# Side-chain preferences at a minibinder interface with FAM72A

A phenylalanine on a strand of the target, vertebrate FAM72A, lay among other nonpolar side chains in a site bordered by loops. Mutants of a 76-residue minibinder were compared at this site, each against the best design so far, termed the working design. All structures and changes in binding were computed from modelled interfaces, and none was measured.

Target sequence: MSAGSWTFADRCVSVLFCKFCQQVLSSRGMKAVLLADAETDLYSTDLPPTSTVDFIGNCYHTEMCKCKLMNVACLKCGNVVGYHVIAPCKPCLFSCNNGHFWMFHSKAVFGIDRFDSSGMKLLLCS

Starting binder: PKMTREEVRALGEALAEAINAWQRGEMSAEEFEEFAEREGGPELAELVRRLVENPEGDRVEEIIEIFRWANENAEQ

At the start, binder helix 4 covered that phenylalanine, Phe17, and its neighbours. Helix 1 lay against target Phe110, Ile112 and Phe115, and a binder loop reached target Arg114.

## Helix 4 and the target's Asp113–Phe115 segment

Ile64Pro, in helix 4, was modelled as probably a far worse binder. Isoleucine had rested on target Val15, Phe17 and Val24, whereas the mutant could not be placed reliably. Proline lacks a backbone amide hydrogen and may have disrupted the helix.

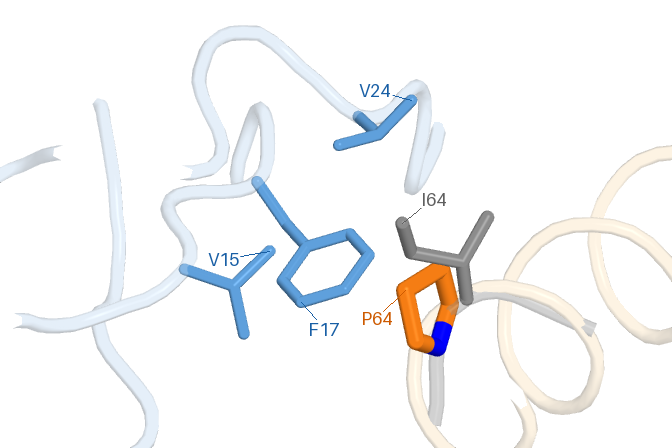
Ile64Pro is overlaid on the earlier pose, with the old side chain gray, the new one orange and target Val15, Phe17 and Val24 blue. The close-ups each come from a single predicted structure, whose polar contacts are dashed; some don't hold up in repeat predictions, and the text doesn't count them.

For Gln23Trp, in helix 1, the model expected binding to hold. Tryptophan preserved the hydrogen bond to the backbone of target Asp113 and the contact with Phe115, suggesting that its ring NH could replace the amide as a donor. Extra packing against Asp113 brought no evident benefit, and glutamine stayed.

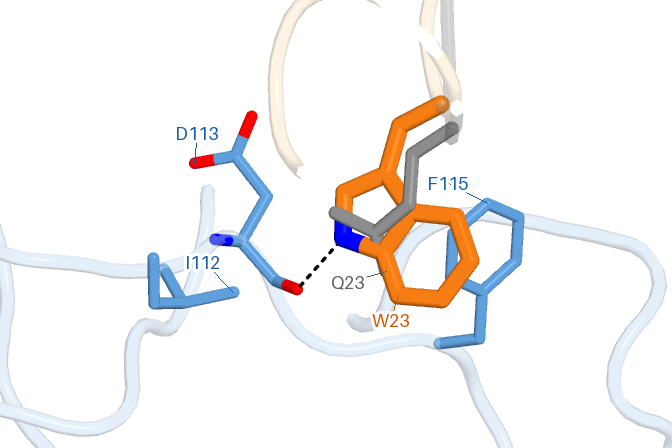
Gln23Trp is shown with target Ile112, Asp113 and Phe115.

The Asp58Glu loop mutant was predicted to bind less avidly than the working design. The salt bridge to target Arg114 survived, but a backbone-to-backbone hydrogen bond with Phe115 gave way to packing against Phe115 and Asp116. Accommodating the longer acid may have displaced the loop.

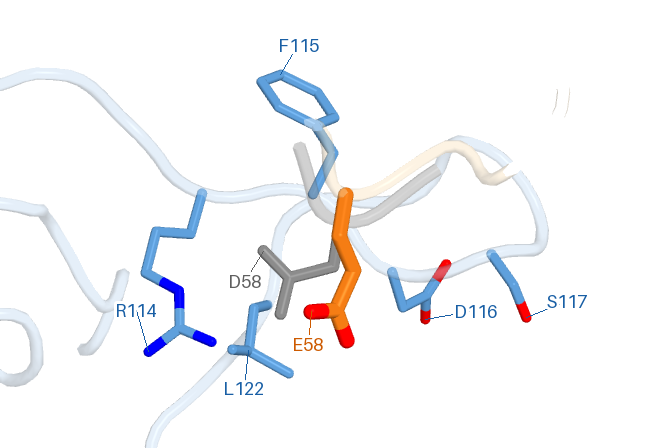
Asp58Glu is shown with target Arg114, Phe115 and Asp116.

## The surface around target Phe17

Glu56His with Phe67Gly was, by prediction, probably a far worse binder. In helix 4, Phe67 had bridged target Phe17, Gln22, Phe110 and Ile112; glycine only grazed the first two, while the loop histidine brushed Ser118 and Gly119. New contacts from binder Arg9, Ala70 and Asn71 did not compensate. Loss of the ring was the likelier cause, although neither substitution was tested alone.

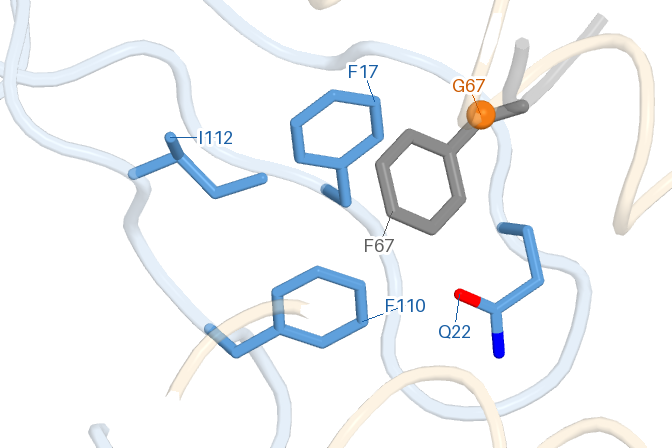
Phe67Gly is shown with target Phe17, Gln22, Phe110 and Ile112.

For Phe67Asn, the model expected binding to fall. Asparagine reached target Phe17 and Phe110 but not Gln22 or Ile112, and binder Ile63 lost contact with Phe17. Despite added packing by binder Trp22 and Gln23, a small polar amide seemed a poor cover for this nonpolar surface.

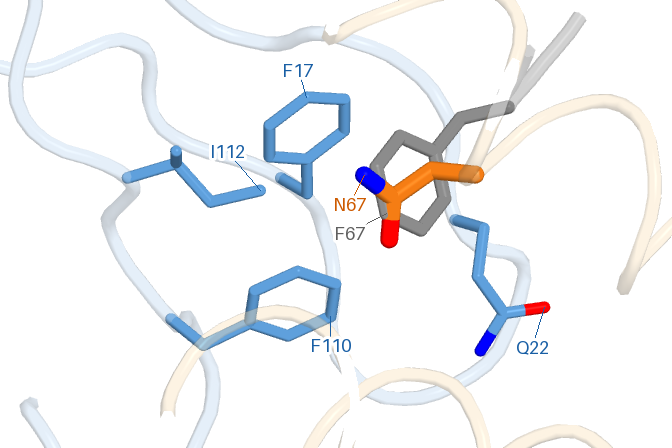
Phe67Asn is shown with target Phe17, Gln22, Phe110 and Ile112.

The Glu56Asp/Phe67Leu mutant was predicted to bind much as the working design did, and was not retained. Neither acid at position 56 made steady target contact. Leucine lost target Ile112 but kept Phe17, Gln22 and Phe110, and binder Trp22 and Arg59 gained contacts. Nonpolar bulk therefore appeared more important than aromaticity at position 67.

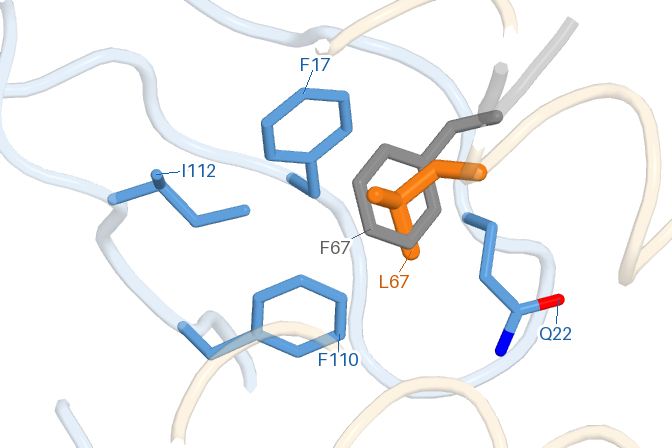
Phe67Leu is shown with target Phe17, Gln22, Phe110 and Ile112.

Val60Leu with Ile64Leu, both in helix 4, was computed to be probably a better binder and became the working design. Leu60 kept target Val15 but lost Arg114, while Leu64 kept Phe17 and Val24 but lost Val15. Elsewhere, binder Trp22 gained packing against target Phe115, and binder Gln23 against target Asp113 and Leu122. Leucine suits helices better than β-branched residues do and may have improved the overall seating, but the two contributions could not be separated.

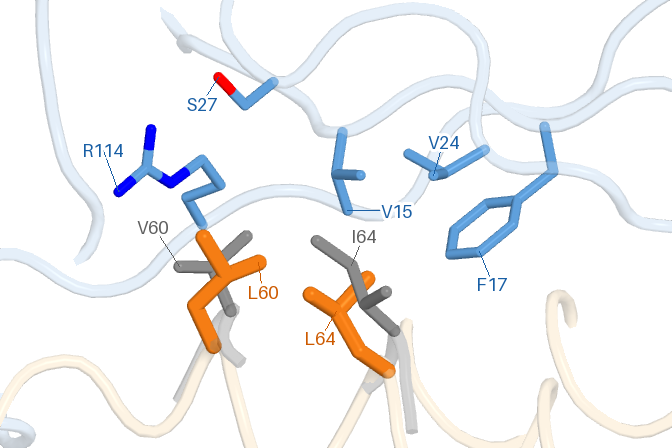
Val60Leu and Ile64Leu are shown with target Val15, Phe17, Val24 and Arg114.

## Polar margins and the aromatic centre

For Gln23Tyr, the model expected binding to fall. Tyrosine still lay against target Asp113, Phe115 and Leu122 but made no hydrogen bond to the Asp113 backbone. Binder Trp22 and Gly57 also lost their respective contacts with target Phe115 and Gly119. Since tryptophan had kept the Asp113 bond and been tolerated earlier, donor placement probably mattered more than size.

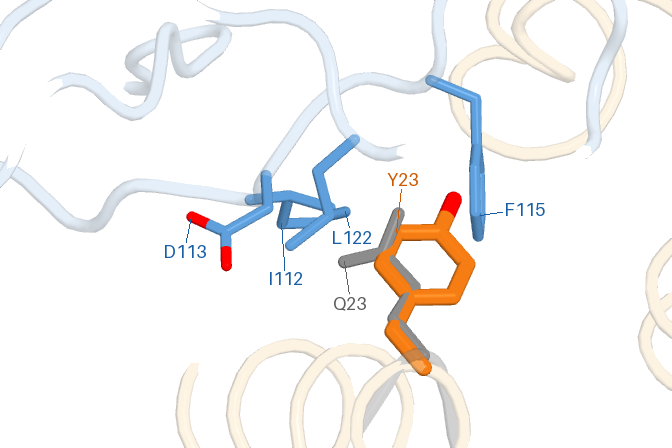
Gln23Tyr is shown with target Asp113, Phe115 and Leu122.

The Asn71Arg mutant, in helix 4, was predicted to bind about as avidly as the working design. Asparagine had only skimmed target Cys21, Gln22 and Lys76; arginine packed against the first two and hydrogen-bonded to the Gln22 backbone. Binder Gln23 meanwhile lost its packing against target Asp113, possibly offsetting the gain. Asparagine was kept.

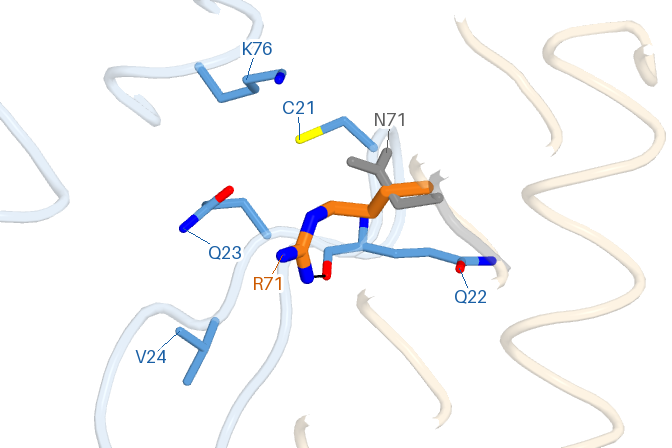
Asn71Arg is shown with target Cys21, Gln22 and Lys76.

Phe67Asn, repeated in the double-leucine background, was modelled as probably a far worse binder. Asparagine retained target Phe17 and bonded to the Gln22 backbone, but gave up Phe110 and Ile112. The hydrogen bond apparently could not repay the lost nonpolar burial.

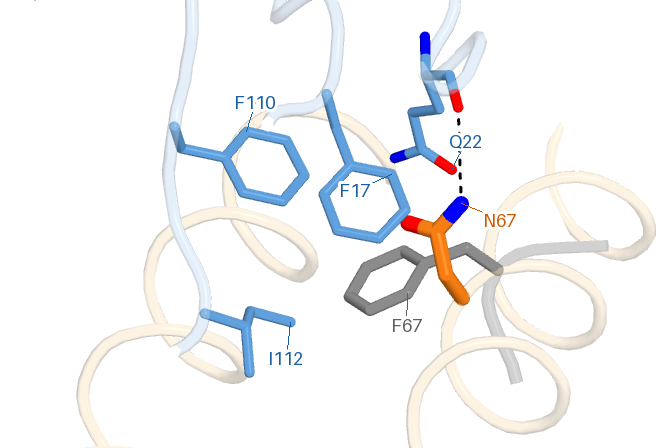
Phe67Asn is shown beside target Phe17, Gln22, Phe110 and Ile112.

For Arg9Asp with Asp58Glu, the model expected binding to fall steeply. In helix 1, Arg9 had leaned on target Phe20, whereas aspartate made only glancing contact with Lys19, Phe20 and Gln22. Glu58 met target Phe115, this time without the Arg114 salt bridge. Either loss could have contributed, and Asp58Glu had already been unfavorable alone.

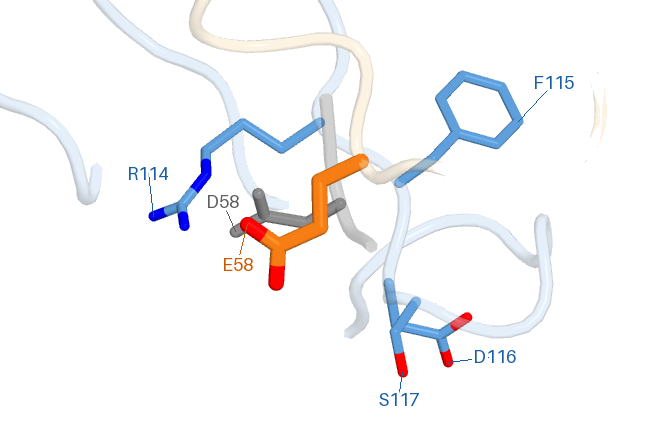
Asp58Glu is shown beside target Arg114, Phe115, Asp116 and Ser117.

## The contact faces of helices 1 and 4

The Glu13Trp mutant, in helix 1, was predicted to bind far less avidly than the working design. Both side chains packed against target Lys19, and binder Leu60 gained contact with target Arg114, so the contacts did not explain the result. Removing a negative charge near the lysine was one possible cost.

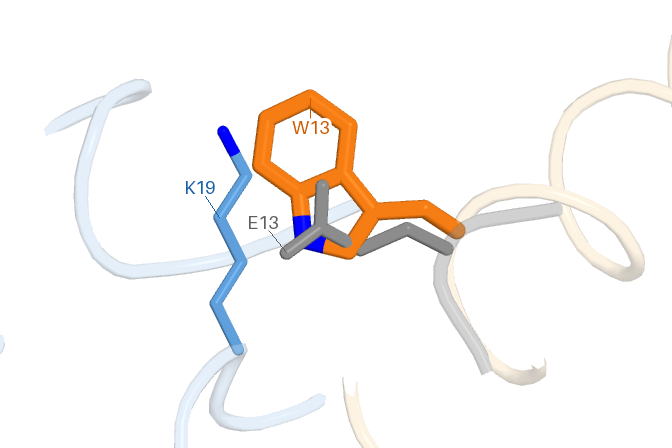
Glu13Trp is shown with target Lys19.

Ile19Ser, also in helix 1, was probably a worse binder according to the model. Isoleucine had nestled against target Ile112, which serine scarcely reached. The short polar side chain presumably left this hydrophobic strand residue less well covered.

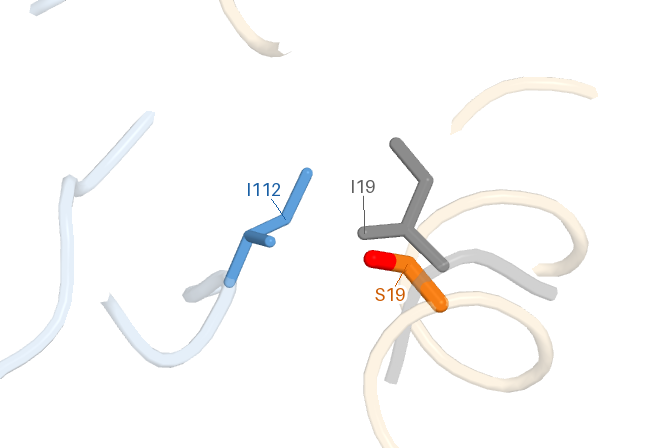
Ile19Ser is shown with target Ile112.

For Leu60Phe, the model expected binding to fall. Both residues met target Val15 from helix 4, leaving no change in contacts to account for the decline. The rigid ring may have fitted less comfortably than an aliphatic side chain.

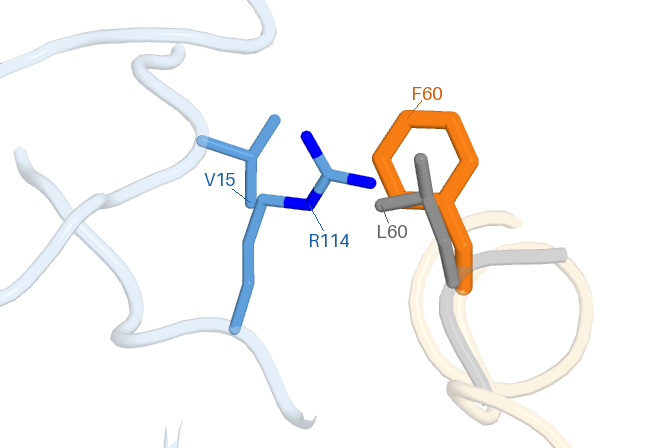
Leu60Phe is shown with target Val15 and Arg114.

The Asn20Val/Asp58Trp mutant was predicted to bind far less avidly than the working design. From helix 1, Asn20 had hydrogen-bonded to the backbone of target Gly111 and Asp113, while Asp58 had paired with target Arg114. Neither replacement offered the same chemistry, but the model found no dependable binding arrangement, and the effect could not be assigned to either substitution.

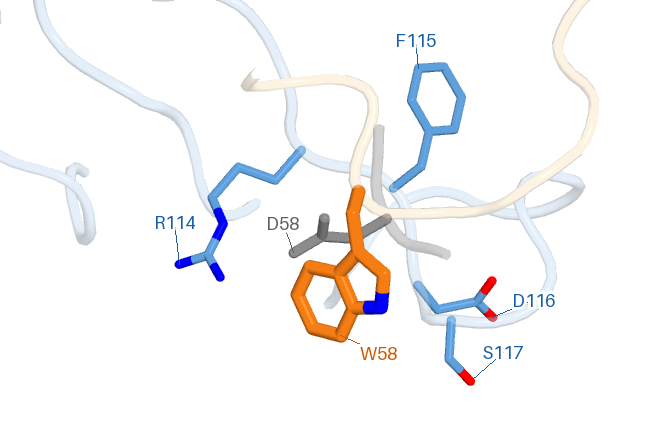
Asp58Trp is shown with target Arg114, Phe115, Asp116 and Ser117.

Val8Ala, in helix 1, was computed to be probably a better binder and was carried forward. A backbone hydrogen bond from position 8 to target Gln22 dwindled to a marginal contact. However, binder Asn20 gained packing against target Ile112, and binder Asn71 bonded to the backbone of target Cys21. The benefit may have been indirect, with the smaller residue letting both helices settle.

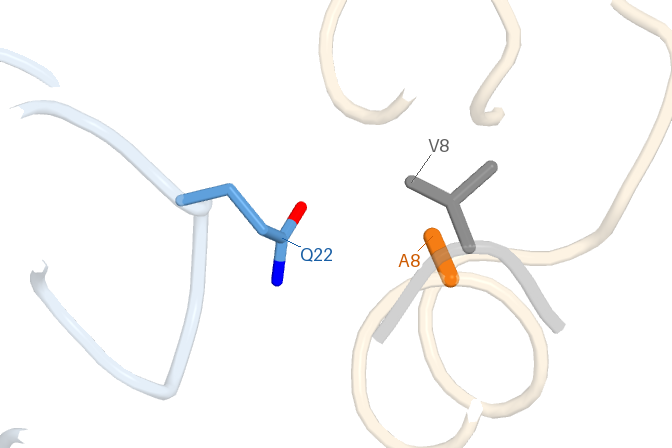
Val8Ala is shown with target Gln22.

For Arg5Glu in helix 1 with Glu56Ser in the loop, the model expected binding to hold. Neither position engaged the target consistently before or after, which probably explained the tolerance, although binder Trp22 and Gln23 lost packing against target Phe115 and Leu122, respectively. The pair was not adopted.

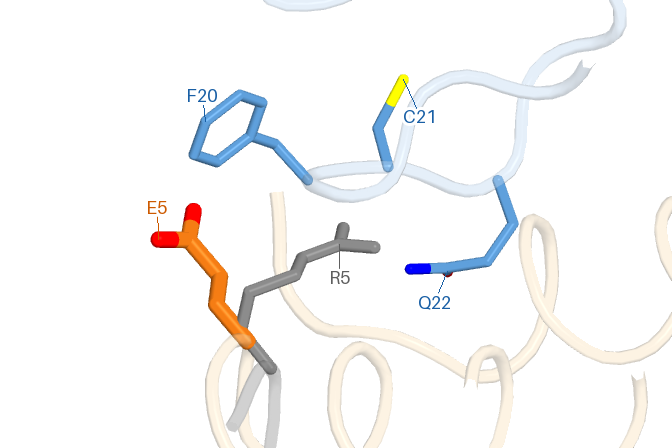
Arg5Glu is shown with target Phe20, Cys21 and Gln22.

The Leu64Lys mutant was predicted to bind far less avidly than the working design. Lysine kept target Val24 but lost Phe17, and the binder shifted, with its Trp22, Gln23 and Gly57 losing contacts to target Phe115, Leu122 and Gly119. The cost of burying a charge on a nonpolar patch may have driven the movement.

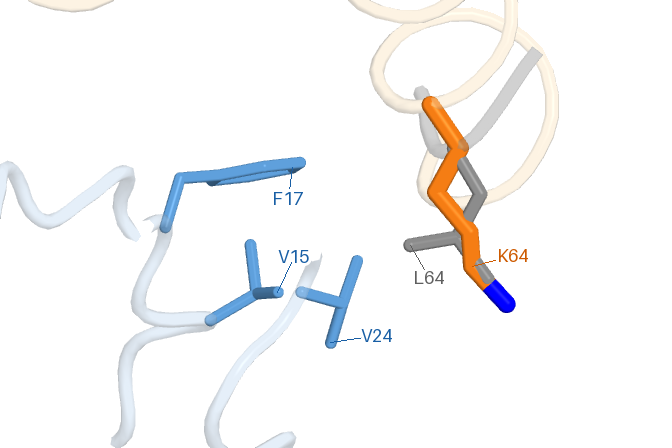
Leu64Lys is shown with target Val15, Phe17 and Val24.

## The interface as a whole

The best design carried Val8Ala, Val60Leu and Ile64Leu. Its interface was modelled with confidence, and it was predicted to bind far better than the starting binder.

Final binder: PKMTREEARALGEALAEAINAWQRGEMSAEEFEEFAEREGGPELAELVRRLVENPEGDRLEEILEIFRWANENAEQ

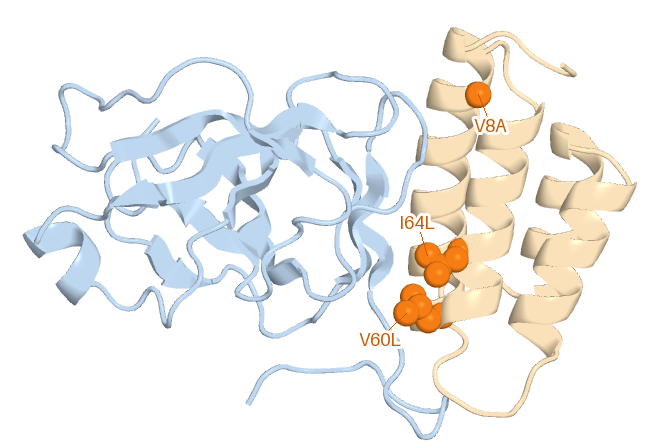
The final complex is shown with the target pale blue, the binder pale orange and side chains that differ from the start as orange spheres.

The predictions favored a nonpolar cover over target Val15, Phe17, Val24, Phe110 and Ile112. On the binder, this meant leucines at 60 and 64 together, isoleucines at 19 and 63, and a large hydrophobe at 67, either phenylalanine or, in the one background tested, leucine. Around that core, they favored aspartate at 58 for target Arg114 and a well-placed donor at 23 for the target backbone. Alanine was preferred to valine at 8 and glutamate to tryptophan at 13, while support for binder Arg9 and Asn20 came only from paired substitutions.

The predictions argued against proline or lysine at 64, small or polar residues at 19 and 67, phenylalanine at 60, tyrosine at 23 and a longer side chain at 58. Positions 5, 56 and 71 appeared more permissive, and extra contacts at the margin did not by themselves raise predicted affinity.